# Designing a small binder against TusD

How can a small protein grip a surface that combines greasy helices with the polar edge of a strand? The helices call for nonpolar side chains of the right shape, while the strand calls for backbone hydrogen bonds in the right register. That was the problem posed by this site on TusD, a sulfurtransferase complex subunit from Thalassotalea. All the structures and effects here were predicted by a model, and though plausible, none was verified by experiment.

The target sequence: MKTIAVMITSSPLSNLTATSIALVEQLAARYDTEVIGVFFYQEGALNASASTAIPADEYQTIKQWQTLHQAHSIPLHLCITAAEKRGLSDDWQDSTNILPEFTVSGLGEFVSLYSAADQVIQL

The starting binder, 63 residues long: SNKEYVDKALEAKGLTQEQKMELVEVIIESGLFYNLRDILEEAQEKGLTFEERWSIVEKVVNQ

Backbone model:
Amino acid sequence: MKTIAVMITSSPLSNLTATSIALVEQLAARYDTEVIGVFFYQEGALNASASTAIPADEYQTIKQWQTLHQAHSIPLHLCITAAEKRGLSDDWQDSTNILPEFTVSGLGEFVSLYSAADQVIQL
Amino acid sequence: SNKEYVDKALEAKGLTQEQKMELVEVIIESGLFYNLRDILEEAQEKGLTFEERWSIVEKVVNQ
Repeated sequence: MKTIAVMITSSPLSNLTATSIALVEQLAARYDTEVIGVFFYQEGALNASASTAIPADEYQTIKQWQTLHQAHSIPLHLCITAAEKRGLSDDWQDSTNILPEFTVSGLGEFVSLYSAADQVIQL
Repeated sequence: SNKEYVDKALEAKGLTQEQKMELVEVIIESGLFYNLRDILEEAQEKGLTFEERWSIVEKVVNQ
């Protein structure tokens, strides 16, 4: 069993992000690999936004991350510093615009993922 | 080695934000971190199929 951590730096509006989601799903479906976490950094932090409105006739990037998390129990780690720079907060007067499937983390969690995984791949 | 540096830094608790950023940069520069973003983006722009793009990732995983 090979453990893999994934870093995502592309926004939910990037054409690459749909590919990245499908690749993570394929990794999780392999019998010989386990995706132990996905870390959302830089523009990737926007994938965790509850405020993003993707038109219904376009690829539902954010829903696909939620589905991936639910189907495979993959932890979705959101870098709090990257999120705050982009208007996301988990502690703004008893409310949050961060989706509940994302765990608010920091760069220390990425370092922990790096240490725990056999491979780290940026998609 | 960069791996020994990273392992020792992980044993140190209470890292500042600056120390965490430095560690991320070392991890990225060490080659222990496969950045496939650019090659996958180029492959997608050139019209490679999902199976062809997956084969890029599979080669890294099978190393």

The binder laid its first two helices against the target helix bearing Phe110 and Tyr114. Its single strand paired with target Val120 and Gln122, and its last two helices covered the region around target Leu23. Each step mutated the baseline, meaning the best design up to that point. Mutations always refer to binder residues.

## 1. Phe33→Tyr

There was reason to expect that Phe33→Tyr made binding stronger. On the binder's strand, phenylalanine had rested against target Met7, Phe110, Val120 and Gln122. Tyrosine gave up Phe110, kept the others and added a hydrogen bond to Gln122. A ring that could also serve a polar partner seemed to suit this mixed patch, and Tyr33 entered the baseline.

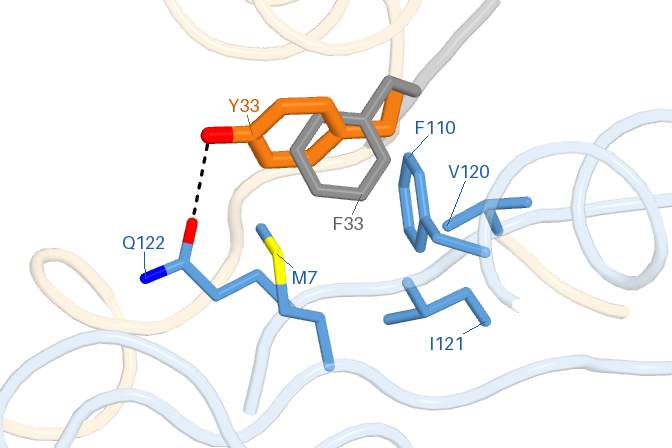
Phe33→Tyr beside target Met7, Phe110, Val120, Ile121 and Gln122, with the old side chain gray, the new one orange and target residues blue. These views use one predicted model apiece and draw its polar contacts as dashes; the description keeps to bonds found in a majority of the models.

## 2. Lys20→Arg + Val57→Ile

We evaluated Lys20→Arg + Val57→Ile, which badly hurt predicted binding. Lys20, in helix 2, had lain against target Gly108, and Val57, in helix 4, against target Leu23 and Leu27. Both substitutions look conservative, yet the model could no longer place the binder reliably. Crowding was possible, but neither mutation could be singled out.

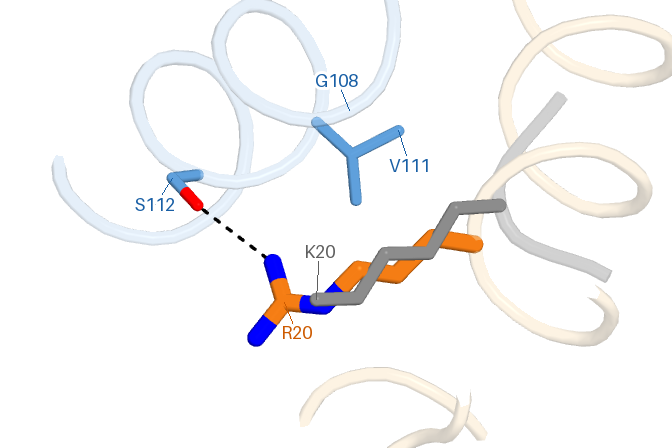
Lys20→Arg with target Gly108, Val111 and Ser112.

## 3. Tyr34→Val + Leu40→Asn

Judged against the baseline, the computed effect of Tyr34→Val + Leu40→Asn was a large reduction in binding. Tyr34 had covered target Gln119 and Ile121 while its backbone paired with the target strand. Leu40, in helix 3, had touched target Leu23. No dependable complex emerged, perhaps because nonpolar surface was removed in both places.

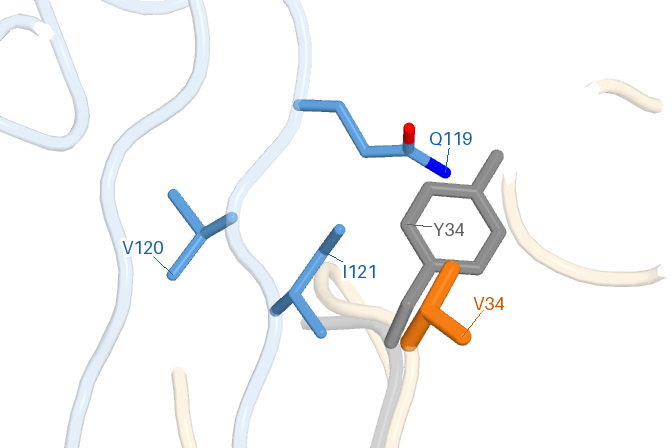
Tyr34→Val with target Gln119, Val120 and Ile121.

## 4. Gln44→Asn + Phe50→Tyr

Gln44→Asn + Phe50→Tyr was expected to make binding much weaker. From helix 3, Gln44 had hydrogen-bonded to target Thr19 and the backbone of Asn15. The shorter asparagine only grazed Asn15. In helix 4, Tyr50 kept phenylalanine's packing on target Ala22, Leu23 and Gln26, and added hydrogen bonds to Gln26 and the Ala22 backbone. Those new bonds evidently did not rescue the pair.

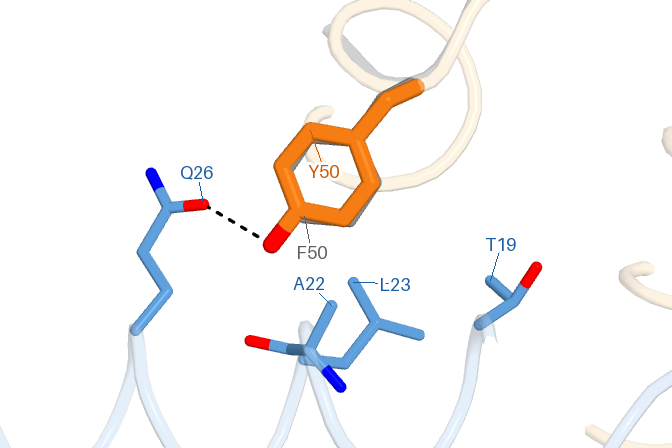
Phe50→Tyr with target Thr19, Ala22, Leu23 and Gln26.

## 5. Asn62→Asp

When Asn62→Asp was evaluated, it sharply hurt modelled binding. At the end of helix 4, a hydrogen bond to target Arg30 became a salt bridge. That sounds attractive, but the new carboxylate also sat close to target Asp32. Repulsion between the acids may have outweighed the gain.

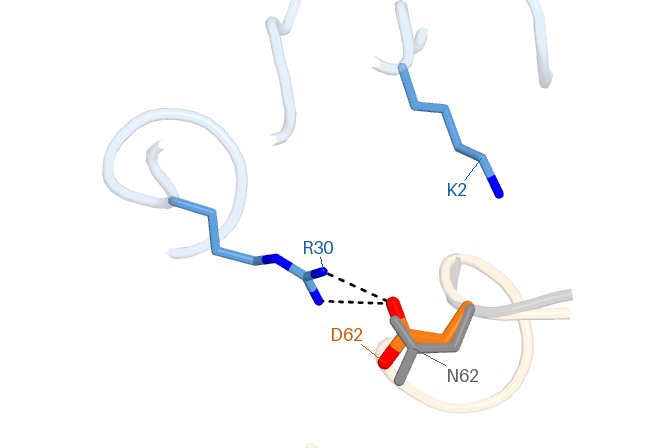
Asn62→Asp with target Lys2 and Arg30.

## 6. Asn35→Leu

The predicted effect of Asn35→Leu was a steep fall in binding from the baseline. This strand residue had both touched and hydrogen-bonded to target Gln122. Leucine could only touch it, and binder Lys20, Leu23 and Leu40 lost their packing as well. The position appeared to need a polar partner for the glutamine.

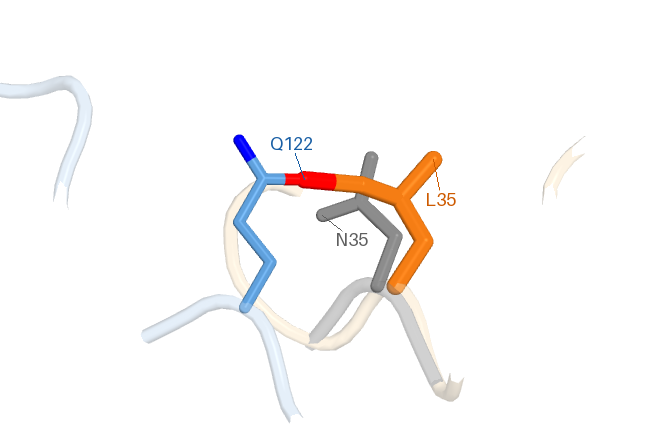
Asn35→Leu with target Gln122.

## 7. Tyr33→Phe + Gln63→Ala

We had reason to expect far weaker binding from Tyr33→Phe + Gln63→Ala. Restoring phenylalanine recovered target Phe110 but gave up Met7 and the hydrogen bond to Gln122. At the binder's tail, Gln63 had made a backbone hydrogen bond with target Lys2, which alanine hardly reached. Step 1 suggested that losing the hydroxyl contributed, though alanine's share remained unknown.

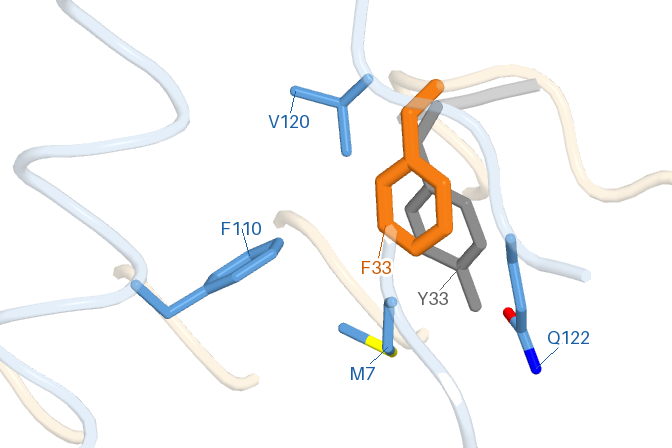
Tyr33→Phe with target Met7, Phe110, Val120 and Gln122.

## 8. Tyr33→Arg

Evaluation of Tyr33→Arg predicted serious harm to binding, and the binder had no trustworthy placement. Arginine can donate hydrogen bonds, but it put a flexible, charged chain where a ring had met target Met7 and Val120. Hydrogen-bonding ability alone was apparently not enough here.

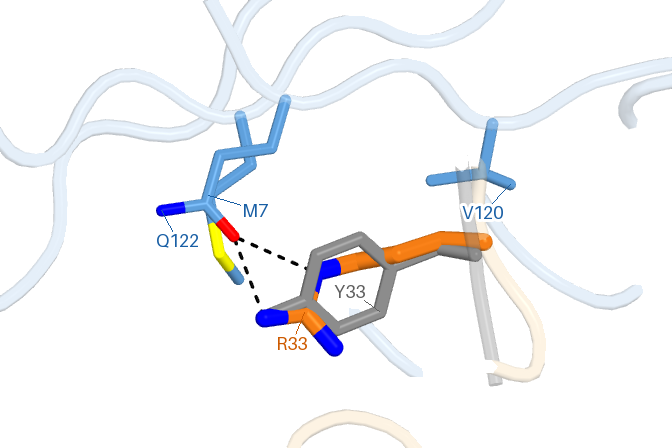
Tyr33→Arg with target Met7, Val120 and Gln122.

## 9. Ile27→Gln + Leu32→Gln

Against the baseline, Ile27→Gln + Leu32→Gln brought a reduction in computed binding. Ile27, in helix 2, had nestled against target Phe110 and Tyr114, whereas glutamine just brushed Tyr114. Loop residue 32 traded a backbone hydrogen bond with target Tyr114 for one with Val120. Poorer coverage of the aromatic rings was a plausible cause, though the mutations were not separated.

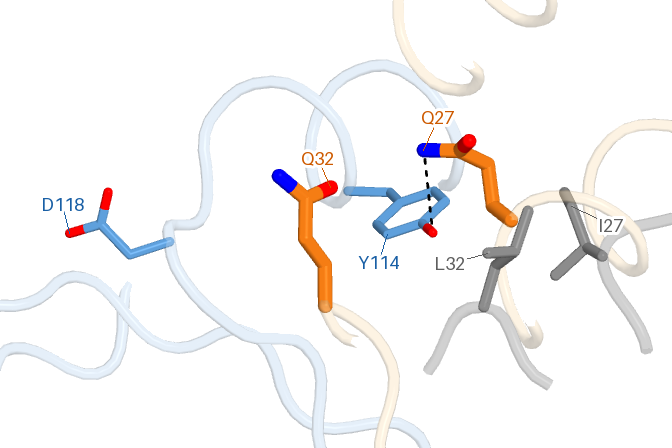
Ile27→Gln + Leu32→Gln with target Tyr114 and Asp118, the old binder laid onto the new pose.

## 10. Gln17→Ser + Leu40→Tyr

Gln17→Ser + Leu40→Tyr could be expected to weaken binding greatly. Gln17, in helix 2, had made no lasting target contact, while Leu40 had rested on target Leu23. The model found no convincing arrangement for the variant. A polar hydroxyl near that leucine may have been unwelcome, but an effect of serine could not be excluded.

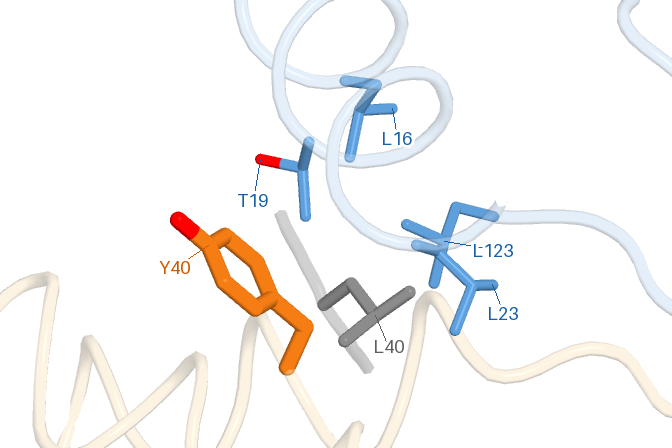
Leu40→Tyr with target Leu16, Thr19, Leu23 and Leu123.

## 11. Leu23→Arg + Phe50→Arg

We evaluated Leu23→Arg + Phe50→Arg, and predicted binding suffered severely. Binder Leu23, in helix 2, had met target Val111, and Phe50 had covered target Ala22, Leu23 and Gln26. With both replaced, the binder's position became uncertain. Burying charges against largely nonpolar patches was probably costly.

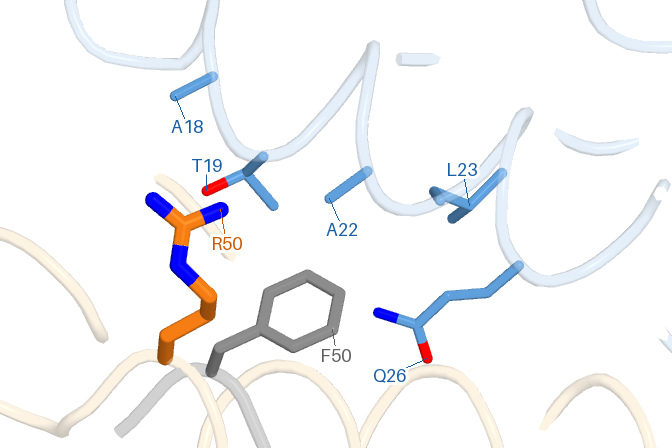
Phe50→Arg with target Ala18, Thr19, Ala22, Leu23 and Gln26.

## 12. Val61→Asp

The modelled effect of Val61→Asp was a large drop in binding relative to the baseline. Late in helix 4, valine had leaned on target Ile4 and made a backbone hydrogen bond with Lys2. Aspartate yielded no reliable complex. Even with that lysine nearby, the spot seemed to require a nonpolar side chain.

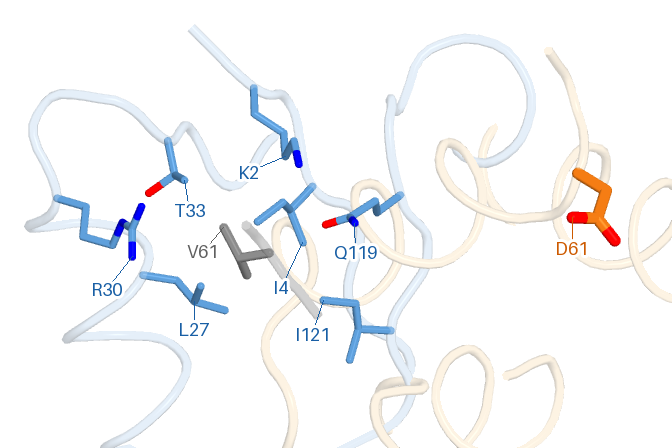
Val61→Asp laid onto the earlier design's pose, with target residues including Lys2, Ile4, Leu27 and Ile121.

## 13. Leu32→Ile

There were grounds to expect that Leu32→Ile made binding much weaker. Isoleucine packed against target Tyr114 but lost leucine's backbone hydrogen bond to it. Binder Tyr34 also let go of target Ile121, and binder Arg37 stopped packing on Gln122. Branching close to the backbone may have disturbed the loop leading into the strand.

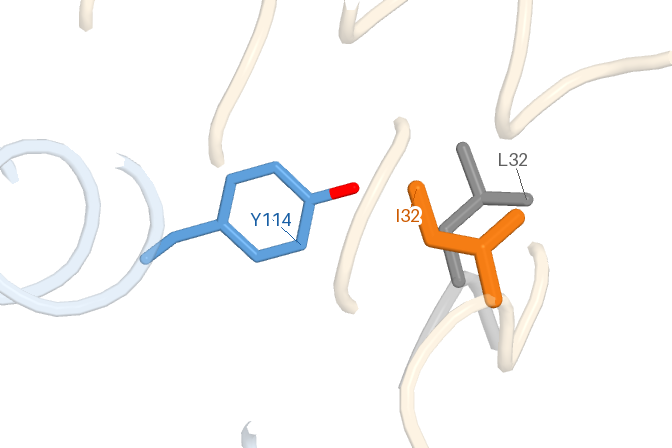
Leu32→Ile with target Tyr114.

## 14. Val24→Ala + Leu40→Phe

On evaluation, Val24→Ala + Leu40→Phe neither helped nor hurt predicted binding appreciably. In helix 2, alanine kept target Leu107 but lost Phe110, which binder Ile28 picked up. Phe40 met target Leu23 as leucine had, so a ring could fit there, at least alongside Ala24. The baseline stayed as it was.

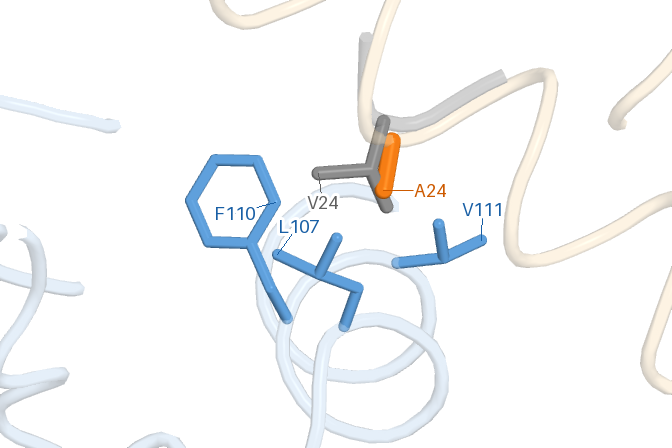
Val24→Ala with target Leu107, Phe110 and Val111.

## 15. Lys20→Tyr + Arg53→Lys

Compared with the baseline, Lys20→Tyr + Arg53→Lys gave an improvement in computed binding. Tyr20 reached target Leu107 as well as Gly108, whose lack of a side chain leaves room for a ring. In helix 4, Lys53 preserved arginine's packing and hydrogen bond with target Thr19. Binder Lys3 also engaged target Tyr114 and Ser115, while Leu10 and Leu32 lost contacts with Tyr114. The broader packing was a plausible but unisolated cause, and both mutations were carried forward.

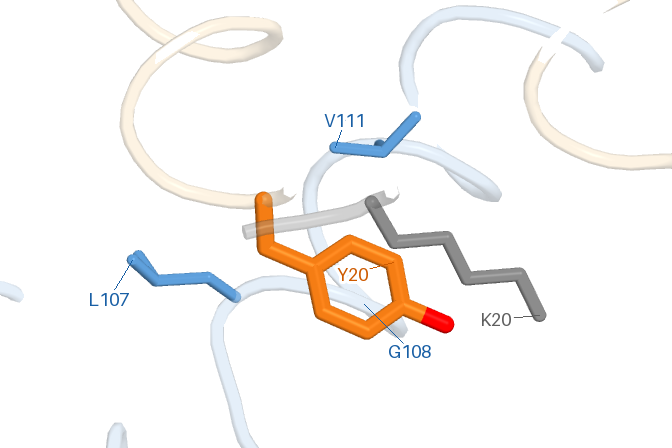
Lys20→Tyr with target Leu107, Gly108 and Val111.

## 16. Leu36→Phe + Leu40→Glu

Leu36→Phe + Leu40→Glu was expected to leave binding far weaker. At the start of helix 3, Leu36 had packed on target Ile121 and paired its backbone with Gln122. The variant could not be positioned with any certainty. The ring might have crowded the strand, or glutamate might have been a poor neighbor for target Leu23.

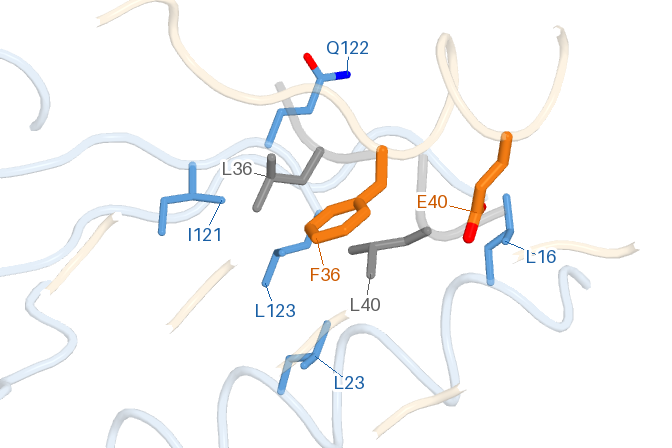
Leu36→Phe + Leu40→Glu with target Leu16, Leu23, Ile121, Gln122 and Leu123.

## 17. Gly31→Ser + Leu48→Lys

We evaluated Gly31→Ser + Leu48→Lys, which helped predicted binding. Both positions lay in loops, and neither touched the target consistently before or after, so contacts did not explain the result. Both mutations joined the baseline.

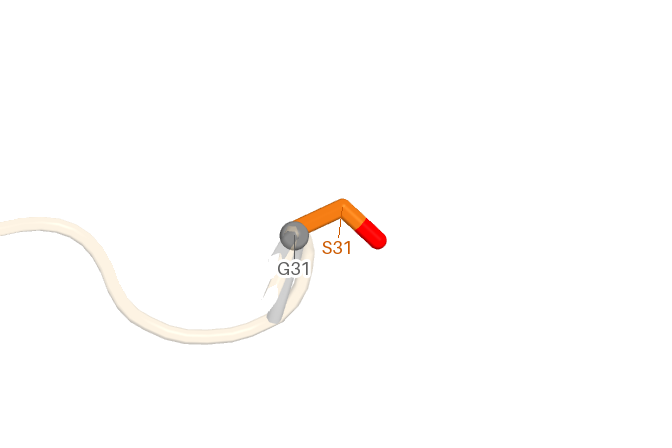
Gly31→Ser, with no target residue close enough to be drawn.

## 18. Leu36→Glu + Trp54→Pro

Judged against the baseline, the predicted effect of Leu36→Glu + Trp54→Pro was a major loss of binding. Glutamate put a charge where leucine had met target Ile121. Proline removed a ring that had spanned target Leu23, Gln26, Leu27 and Arg30, and it tends to break helices. Either could explain why no credible complex was found.

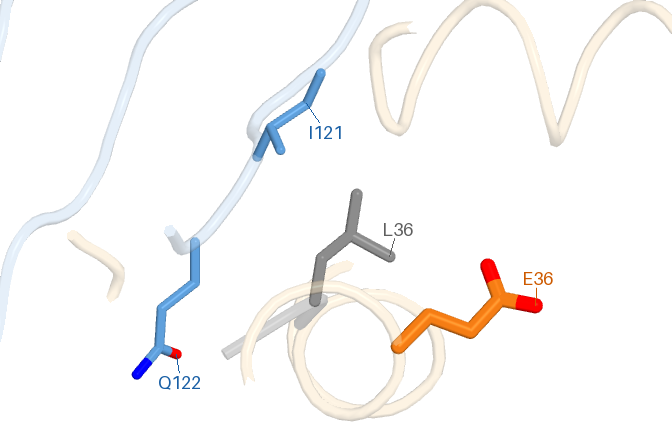
Leu36→Glu laid onto the earlier design's pose, with target Ile121 and Gln122.

## What this target wants from a binder

The best design came from step 17 and carried Lys20→Tyr + Gly31→Ser + Phe33→Tyr + Leu48→Lys + Arg53→Lys. It was predicted to bind far better than the starting design, with a confidently modelled interface.

The final sequence: SNKEYVDKALEAKGLTQEQYMELVEVIIESSLYYNLRDILEEAQEKGKTFEEKWSIVEKVVNQ

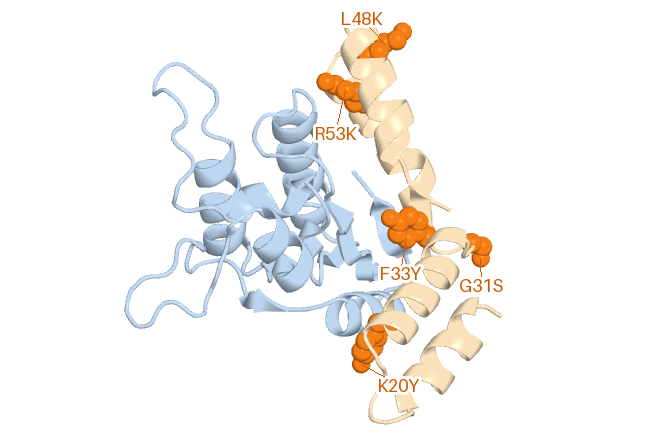
The whole final complex, with the target pale blue, the binder pale orange and the side chains that differ from the start as orange spheres.

At the center, the predictions favored backbone pairing with target Val120 and Gln122, supported by Leu32, Tyr34 and Leu36 on the binder. The clearest side-chain preferences were binder Tyr33 and Asn35, both hydrogen-bonded to target Gln122.

On one flank, the favored design covered target Leu107, Phe110, Val111 and Tyr114 with the aromatic Tyr20 and the nonpolar Leu23, Val24 and Ile27. On the other, hydrophobic residues at binder positions 40, 50, 54 and 57 surrounded target Leu23, and Val61 met target Ile4. Around the rim, binder Gln44 and Lys53 offered polar groups to target Thr19, and the neutral Asn62 served target Arg30. Many of these positions changed only in pairs, so their individual requirements remained less certain.

The predictions argued against charges on the nonpolar patches, an acid near target Asp32, branching close to the backbone at binder position 32, and giving up the hydrogen bonds to target Gln122.